# Mutating a helical minibinder against a LuxR family transcriptional regulator

The starting design was a 70-residue minibinder that laid two helices against a LuxR family transcriptional regulator. All structures and outcomes described here were computed, and none was measured experimentally.

Target sequence: MYKLAITDDHEIFLRGLEKLLAAASDLEVAGSFVDGHSLLRSLPDLSIDVLLLDIQLPDFHPEELLMEIRKLRSELPILYLTMFRGTRILRRLEKHQIQGYILKDAAIEELKQAIERVARGESYFSPEIYLEEVGPGPNTVTTPQNKLPELLSPREYEILKMVCQEYSSSEIGEKLFLSKGTVDTHRRNILVKLGVNNTVGMVKFALQNGILHEED

Starting binder: SDDEDRIIERDNRIMRRVQRQHGPRLRRVFDRFDNGEISAAEFDRLFRRVLRDIYADYLVARAAADAAAQ

The two are predicted to dock like this:
Amino acid sequence: MYKLAITDDHEIFLRGLEKLLAAASDLEVAGSFVDGHSLLRSLPDLSIDVLLLDIQLPDFHPEELLMEIRKLRSELPILYLTMFRGTRILRRLEKHQIQGYILKDAAIEELKQAIERVARGESYFSPEIYLEEVGPGPNTVTTPQNKLPELLSPREYEILKMVCQEYSSSEIGEKLFLSKGTVDTHRRNILVKLGVNNTVGMVKFALQNGILHEED
Amino acid sequence: SDDEDRIIERDNRIMRRVQRQHGPRLRRVFDRFDNGEISAAEFDRLFRRVLRDIYADYLVARAAADAAAQ
């Protein structure tokens, strides 16, 4: 049983999430807030395992609210909710150590899985958020040379190796039993994690970091 | 930057306006679920459809705002 709080300035969306989550036997909504100030007033006394937080609230810049939350609850897992895909504010938050984000229109089963992962101390980043804004990015994440395996999931690493072997997304999908669209989603997540803008950037990164060693 | 912050805030205002325009649709989906007319699975599907329509309308409104700013 995980206890949640939800903060979103759209009361109807809050009611919708509460109803959908009430059907889940392993989740309880312990609080709902319509702005950042009401959340912060309650947070010291609120017994929750995960905070679901709208990325854009009317009374705080997102980075400022994150700082205030961390002053009160330094280790509280936060799963950000957003209607926006590929916005600059998501990129700003990624510069901080955040646990995840998910689209507000995600299927309820995806939302439940994201909540459970974040509550356990894992991360969840919806791949669909970047599908419409992948391109020349203003932010390049500097990746320490010796931390690459910790950046990519096993599936992402597998796909990166195939990209470096010049397989197309369709060919990768055939080999991994994934749709082309799913492969493209993984490739976009890899671009973000590596801080590169295109396939050439992925291959250059892999070469510079020794990823292309042959495997038996 | 101050320019990025202004665009982010504009886009938030657009999204909030579009969400309010769809409030009656969401209320009707809630009423059907509360009255027992639809299952939880149907509620999830209809709720998500409204949210996706909100995003589509937001994109149209954002594109119009982008064009006006040029």
């Amino acid at each position: 049983m995980y206890k949640l709080a939800i903060t979103d300035d759209h009361e109807i969306f809050l009611r919708g999430l509460e109803k959908l989550l009430a059907a889940a036997s392993d989740l309880e909504v312990a609080g709902s807030f319509v702005d950042g100030h009401s959340l912060l007033r309650s947070l010291p006394d609120l017994s929750i395992d995960v905070l679901l937080l709208d990325i854009q609230l009317p009374d705080f810049h997102p980075e400022e609210l994150l700082m205030e939350i961390r002053k009160l609850r330094s280790e509280l897992p936060i799963l950000y909710l957003t209607m926006f895909r590929g916005t600059r504010i998501l990129r700003r938050l990624e510069k901080h150590q955040i646990q995840g984000y998910i689209l507000k229109d995600a299927a309820i089963e995806e939302l439940k899985q994201a909540i459970e992962r974040v509550a356990r101390g894992e991360s969840y980043f919806s791949p669909e958020i970047y599908l419409e804004e992948v391109g020349p990015g203003p932010n390049t994440v500097t990746t320490p040379q010796n931390k690459l395996p910790e950046l990519l999931s096993p599936r992402e690493y597998e796909i990166l190796k195939m990209v470096c072997q010049e397989y197309s997304s369709s060919e990768i999908g055939e080999k991994l039993f994934l749709s082309k669209g799913t492969v493209d989603t993984h490739r976009r997540n890899i671009l973000v994690k590596l801080g590169v803008n295109n396939t050439v950037g992925m291959v250059k990164f892999a070469l510079q970091n020794g990823i292309l060693h042959e495997e038996d | 930057s101050d320019d990025e912050d202004r665009i982010i805030e504009r886009d938030n205002r657009i999204m909030r306006r579009v969400q309010r325009q769809h409030g009656p649709r969401l209320r009707r989906v809630f009423d059907r679920f509360d009255n027992g007319e639809i299952s939880a699975a149907e509620f999830d599907r209809l709720f998500r459809r409204v949210l996706r329509d909100i995003y589509a309308d937001y994109l149209v409104a954002r594109a119009a705002a982008d064009a006006a700013a040029q």

The binder's first helix ran from target Arg88 and Arg92, past Met83 and Phe84, to His10, Ile12 and Lys19. Its second helix covered target Phe13, Gly16 and Leu20, met the stretch from Lys104 to Ile108, and returned to the Met83 loop. Each round mutated the best binder so far, called the template, and was compared with it.

## Round 1: p.Asn12Ala

The p.Asn12Ala form of the binder was predicted to grip the target more tightly, and it became the template. In the first helix, Asn12 had hydrogen-bonded to target Gln56 and rested against both Gln56 and Phe84. Alanine only grazed them. The hydrogen bond was apparently dispensable, perhaps because it did not repay the cost of stripping water from the amide.

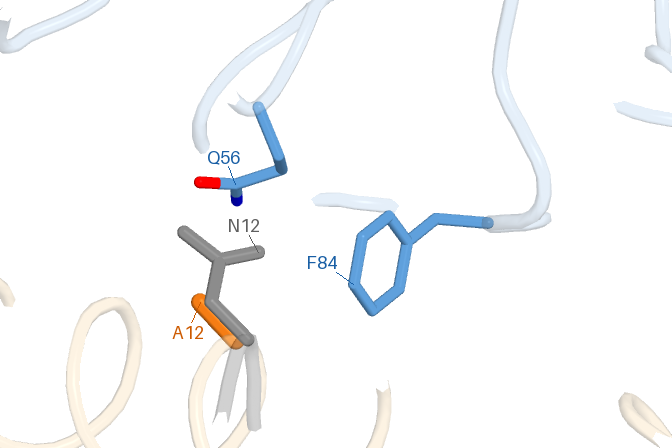
The p.Asn12Ala site, with the old side chain in gray, the new one in orange, and target Gln56 and Phe84 in blue. In every panel, a dashed line is a polar contact in that particular model; a bond that most other predictions lack is treated as absent in the text.

## Round 2: p.Arg52Asn

The p.Arg52Asn variant lost predicted affinity and was set aside. Arg52, in the binder's second helix, had lain against target Asp105, whereas asparagine hardly reached Asp105 or Arg85. A long, positive side chain probably suited that acidic loop residue better than a short, neutral one.

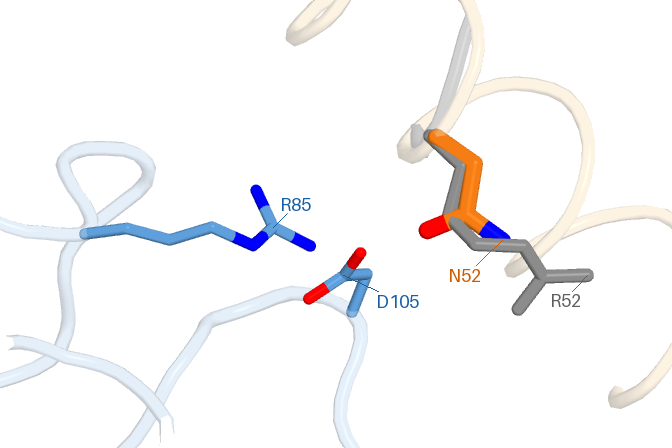
The p.Arg52Asn site beside target Arg85 and Asp105.

## Round 3: p.Glu4Gln, p.Phe33Asp and p.Phe43Ser

Together, p.Glu4Gln, p.Phe33Asp and p.Phe43Ser seemed to diminish modelled affinity, so the template stood. Binder position 4 traded salt bridges with target Arg88 and Arg92 for contact with Val134, while position 33 went from packing against target Lys19 to pairing with its charge. Binder Ser43 lost the phenylalanine's hold on target Gly16 and Leu20, and the pose shifted. Lost charge pairing or lost nonpolar cover could each have contributed.

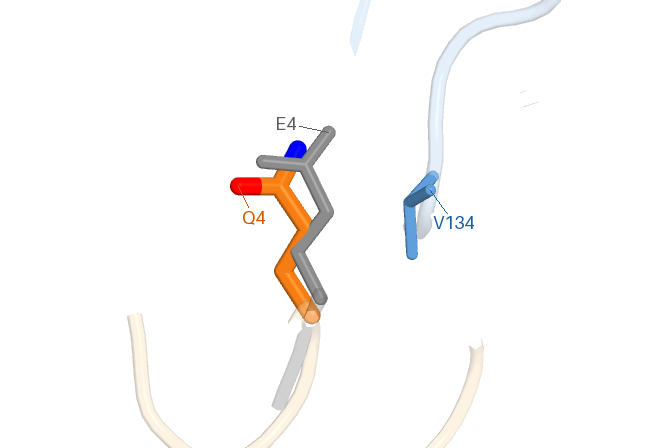
The p.Glu4Gln site with target Val134.

## Round 4: p.Tyr58Phe

The p.Tyr58Phe form was predicted to grip about as tightly as the template, which kept its tyrosine. Either ring, late in the second helix, sat against target Phe84, suggesting that the hydroxyl added little.

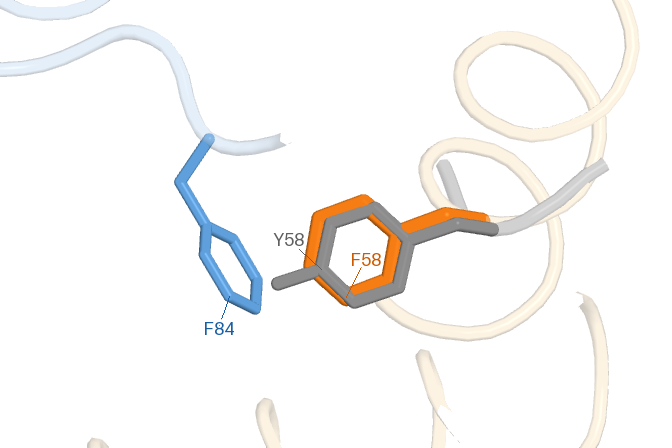
The p.Tyr58Phe site next to target Phe84.

## Round 5: p.Asp44Tyr

The p.Asp44Tyr variant lost computed affinity and was dropped. Asp44, in the binder's second helix, had touched target Ile108. Tyrosine spread across target Leu20, Ala107 and Ile108 and hydrogen-bonded to the backbone of Ala106 and Ile108. Binder Leu51, however, came off target Phe13, so the ring may have made its contacts at the expense of nearby packing.

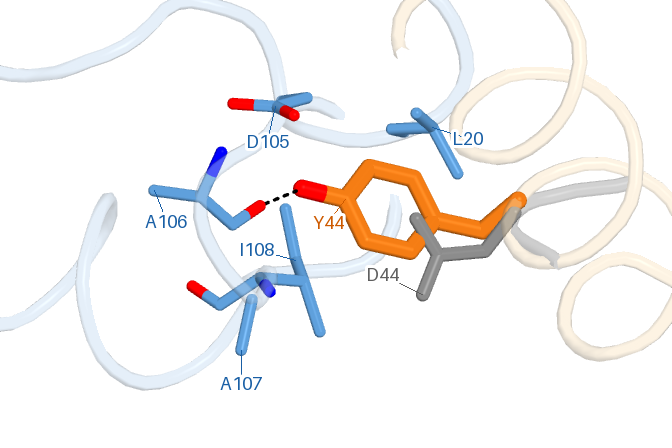
The p.Asp44Tyr site with target Leu20 and Asp105 through Ile108.

## Round 6: p.Asp44Trp

The p.Asp44Trp mutation appeared to diminish predicted affinity and was not kept. Tryptophan exchanged the contact with target Ile108 for packing against Leu20 and a hydrogen bond to the Ala106 backbone. Binder Phe43 lost its own contact with target Leu20, again suggesting that bulk here disturbed the neighbors.

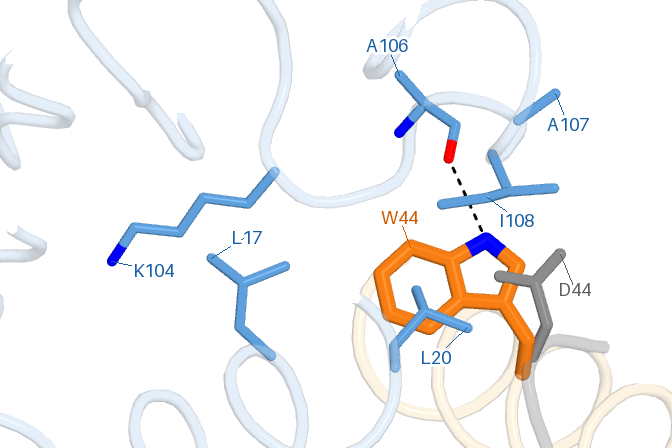
The p.Asp44Trp site among target Leu17, Leu20, Ala106 and Ile108.

## Round 7: p.Leu26Phe

The p.Leu26Phe form was modelled as gripping more tightly, and the mutation joined p.Asn12Ala in the template. In the first helix, leucine had reached only target Ile12, while phenylalanine covered His10 too. The broader ring plausibly fitted this patch more fully. Elsewhere, binder Phe43 and Phe47 picked up target Lys19 and Leu20 respectively, and binder Leu51 let go of target Lys104.

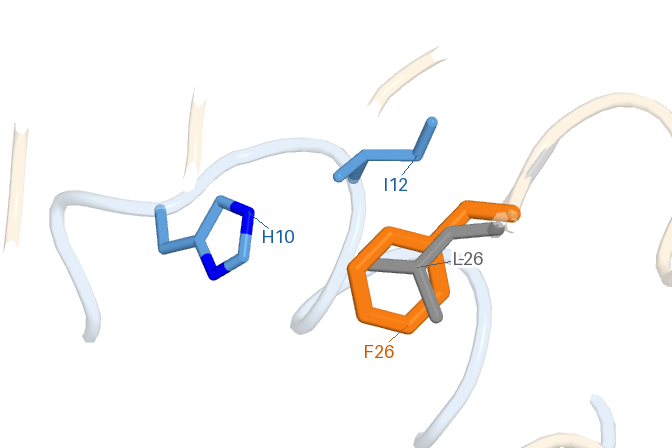
The p.Leu26Phe site beside target His10 and Ile12.

## Round 8: p.Arg48Ile, p.Ala56Met and p.Leu59Ser

The variant carrying p.Arg48Ile, p.Ala56Met and p.Leu59Ser lost a great deal of predicted affinity and was discarded. It could not be placed reliably on the target, so its contacts were unknown. Of these second-helix residues, only Arg48 had made steady contact, along target Asp105, Ala106 and Ala107. That made its replacement the natural suspect, although this round could not separate the mutations.

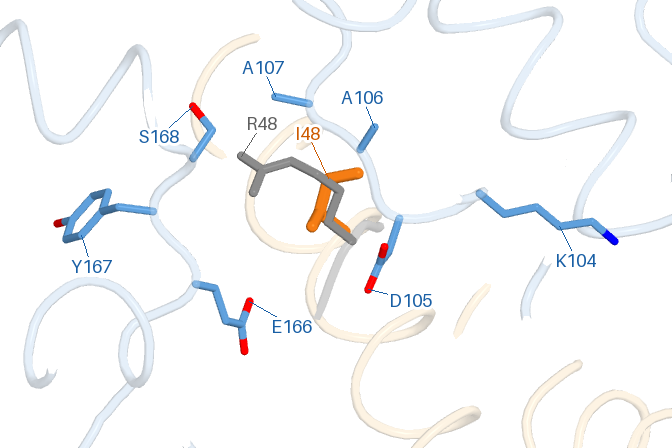
The p.Arg48Ile site, laid onto the template's pose, near target Asp105, Ala106 and Ala107.

## Round 9: p.Glu4Tyr, p.Arg45Gln and p.Tyr55Gln

Combining p.Glu4Tyr, p.Arg45Gln and p.Tyr55Gln seemed to diminish computed affinity sharply, and none was carried forward. Binder position 4 lost its salt bridges to target Arg88 and Arg92, and position 45 had no steady contact before or after. Binder Tyr55 had lain against target Met83 and Arg85, but glutamine held only Met83, adding a hydrogen bond to its backbone. The binder also shifted, and its Ile8 left target Arg88. No single mutation could be blamed.

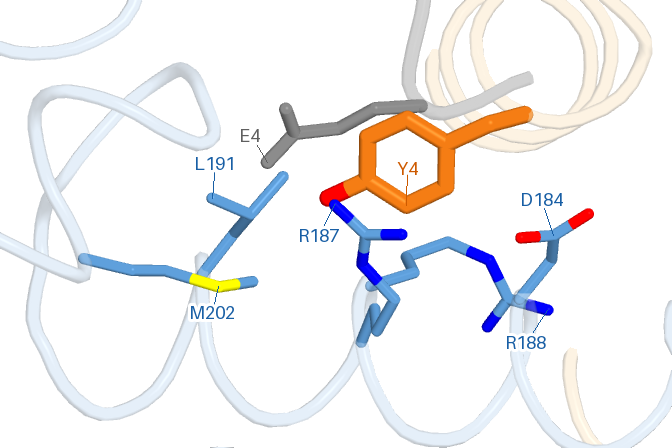
The p.Glu4Tyr site with target Asp184, Arg187, Arg188, Leu191 and Met202.

## Round 10: p.Tyr55Asp

The p.Tyr55Asp form was predicted to grip far less tightly, leaving the template unchanged. Aspartate touched target Phe84 and formed a salt bridge and a backbone hydrogen bond with Arg85, but the ring's packing against Met83 and Arg85 was gone. The binder moved, separating its Phe26 from target His10 and its Asp44 from target Ile108. Neither the charge pair nor new contacts near the binder's N-terminus appeared to make up for the ring.

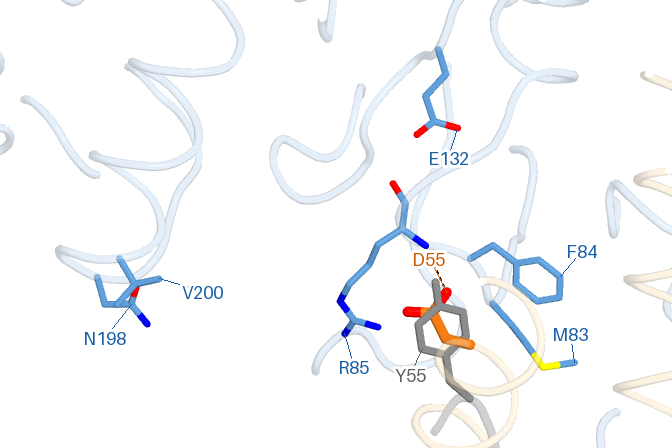
The p.Tyr55Asp site beside target Met83, Phe84 and Arg85.

## Round 11: p.Asp44Trp

On the template now carrying Phe26, the p.Asp44Trp variant lost much of its predicted affinity and was dropped. Here binder Asp44 had touched target Leu20 and Ile108 and hydrogen-bonded to the Ile108 backbone. Tryptophan also reached target Phe13 and Leu17, and bonded to the Ala106 backbone instead. Despite some gains elsewhere, binder Phe47 lost target Gly16 and Leu20, and binder Phe43 lost target Lys19. As in rounds 5 and 6, a large ring seemed to compete with existing packing.

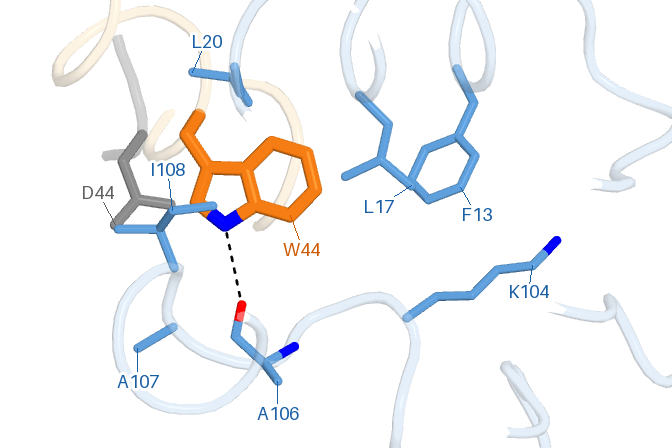
The p.Asp44Trp site among target Phe13, Leu17, Leu20, Ala106 and Ile108.

## Round 12: p.Tyr55His

The p.Tyr55His mutation appeared to diminish modelled affinity greatly, so tyrosine stayed. Histidine still lay against target Met83 and Arg85, and even hydrogen-bonded to the latter. Binder Ile8 gained target Arg92, while binder Asp44 lost its bond to the target Ile108 backbone. These modest changes did not readily explain so large a drop, though a smaller, more polar ring may have covered the loop less well.

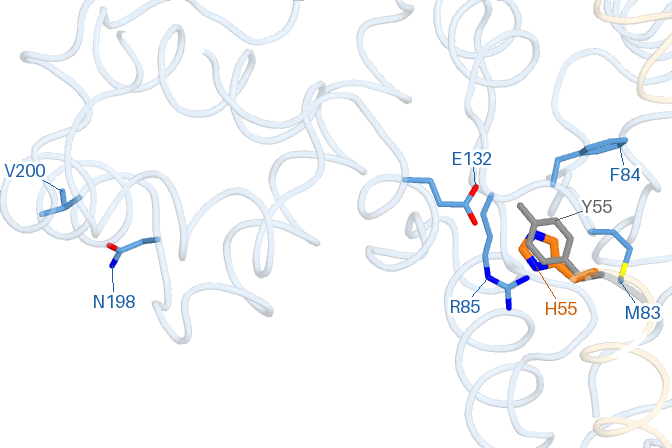
The p.Tyr55His site with target Met83, Phe84 and Arg85.

## Round 13: p.Ala12His

The p.Ala12His form was computed to grip about as tightly as the template, and alanine was retained. Both side chains rested against target Gln56. Since the larger histidine was tolerated, the gain in round 1 was probably not just a matter of making room.

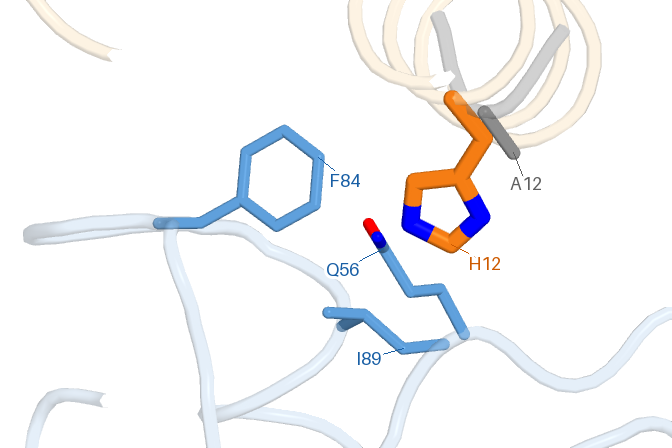
The p.Ala12His site near target Gln56, Phe84 and Ile89.

## Round 14: p.Ile8Val, p.Phe47Tyr and p.Leu51Phe

The variant with p.Ile8Val, p.Phe47Tyr and p.Leu51Phe suffered a large loss of predicted affinity and was set aside. Binder position 8 kept target Ile89 but swapped Arg88 for Arg92. Position 47 kept target Phe13 but lost Gly16 and Leu20, and position 51 added target Lys104 to Phe13, Met83 and Asp105. The pose also changed. An extra hydroxyl and more bulk may have fitted this largely nonpolar patch poorly, but none of these mutations was tested alone.

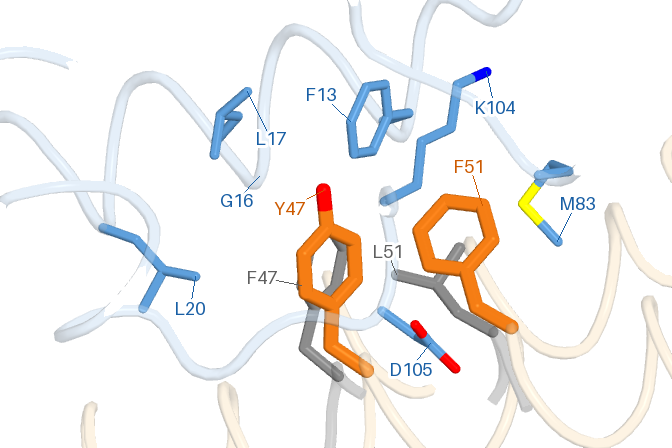
The p.Phe47Tyr and p.Leu51Phe sites with target Phe13, Gly16, Leu20, Met83, Lys104 and Asp105.

## Round 15: p.Phe26Ala

The p.Phe26Ala mutation seemed to cut predicted affinity severely, so phenylalanine remained. Alanine lost target His10 and only brushed Ile12. The binder shifted, with its Ile8 leaving target Arg88 and its Arg48 leaving target Ala106. Taken with round 7, the order of phenylalanine, then leucine, then alanine suggested that this site rewarded a broad nonpolar surface.

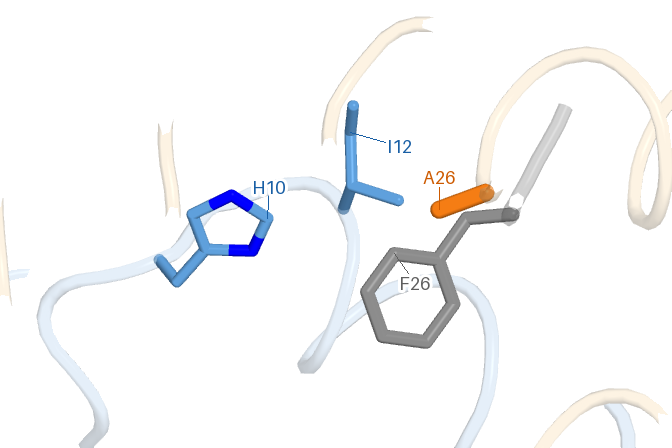
The p.Phe26Ala site beside target His10 and Ile12.

## Round 16: p.Asp5Arg

The p.Asp5Arg form was expected to grip roughly as tightly as the template and was not adopted. Reversing this charge early in the first helix replaced a salt bridge to target Arg92 with packing against target His61, and binder Ile8 lost target Arg88. Either the bridge was worth little, as is common for exposed ones, or the new contact compensated.

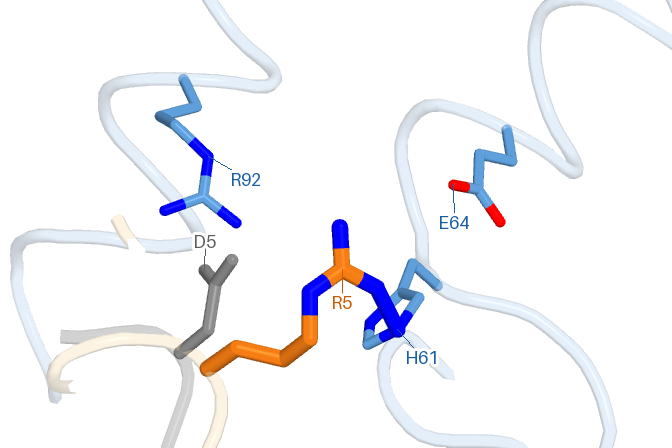
The p.Asp5Arg site with target His61, Glu64 and Arg92.

## Round 17: p.Arg48Glu

The p.Arg48Glu variant lost predicted affinity by a wide margin and was discarded. Arginine had stretched along target Asp105, Ala106 and Ala107, whereas the glutamate variant had no dependable bound arrangement to inspect. Repulsion from target Asp105 was plausible, but simply losing the long, positive side chain would fit both this result and round 8.

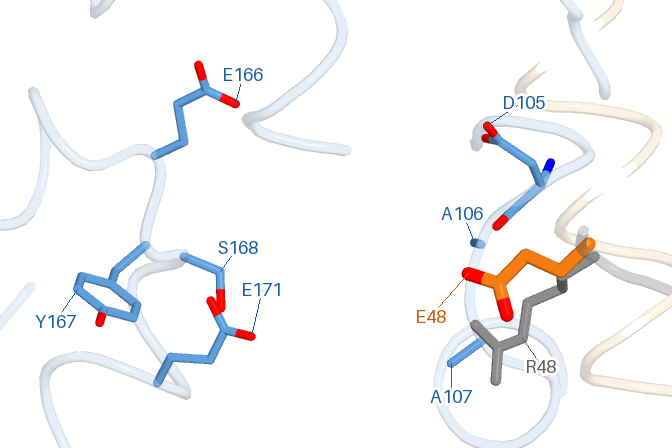
The p.Arg48Glu site near target Asp105, Ala106, Ala107, Glu166 and Glu171.

## Round 18: p.Ser1Asn, p.His22Phe and p.Gly23Ala

Together, p.Ser1Asn, p.His22Phe and p.Gly23Ala seemed to enhance predicted affinity, and all entered the template. Binder position 1 lost a glancing contact with target Arg92, position 22 had no steady contact either way, and position 23 still only skimmed target Ile12. Binder Phe47 exchanged target Leu20 for Leu17, and binder Ile8 left target Arg88. The contacts did not explain the gain. Alanine favors a helix more than glycine does and may have steadied the first helix, but its effect was not isolated.

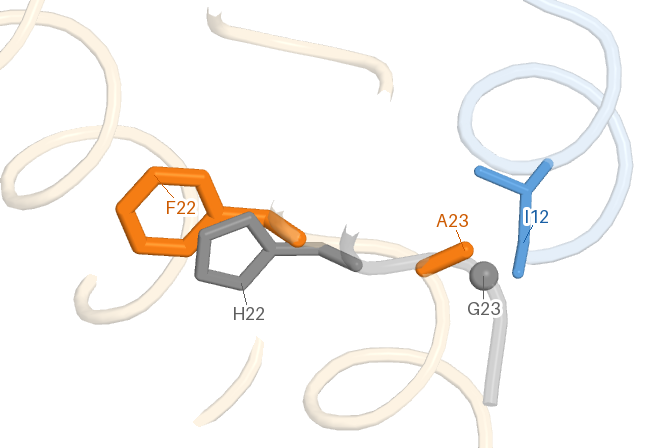
The p.Gly23Ala and p.His22Phe sites with target Ile12.

## The final design and what the target wants

The best design came from round 18 and carried p.Ser1Asn, p.Asn12Ala, p.His22Phe, p.Gly23Ala and p.Leu26Phe. It was predicted to bind far better than the starting design, with a confidently modelled interface.

Final binder: NDDEDRIIERDARIMRRVQRQFAPRFRRVFDRFDNGEISAAEFDRLFRRVLRDIYADYLVARAAADAAAQ

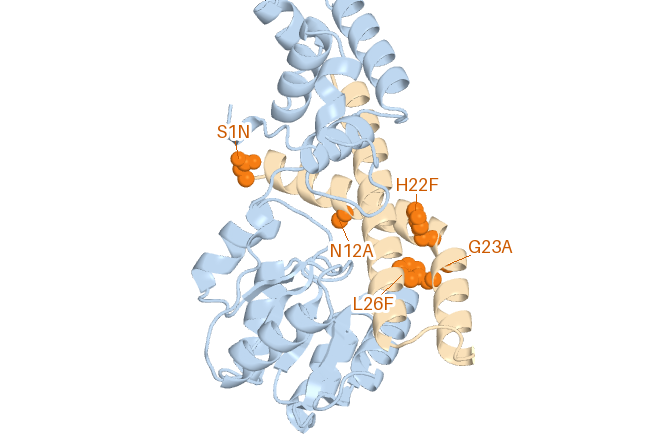
The final complex, with the target in pale blue, the binder in pale orange and the side chains that differ from the start as orange spheres.

The predictions favored nonpolar cover over the target's surface from His10 to Leu20. Phenylalanine was the best residue tried at binder position 26. Binder Phe30, Phe33, Phe43, Phe47 and Leu51 continued that cover, although none was tested individually. Against the target's Met83 loop, the predictions strongly preferred tyrosine to aspartate or histidine at binder position 55, while position 58 accepted tyrosine or phenylalanine.

Beside target Asp105, they favored arginine at binder positions 48 and 52, with a compact aspartate at position 44 near target Ile108. Alanine did better than asparagine at binder position 12, where histidine was also tolerated, and position 5 accepted either charge. Binder Glu4 was replaced only in combinations, both unfavorable, and binder Asn1, Phe22 and Ala23 were supported only as a set.

The changes to avoid in the binder, according to the predictions, were a large ring at position 44, a small side chain at 26, a smaller polar residue at 55, and the loss of arginine at 48 or 52. Extra contacts from one side chain tended not to help when its neighbors lost their own.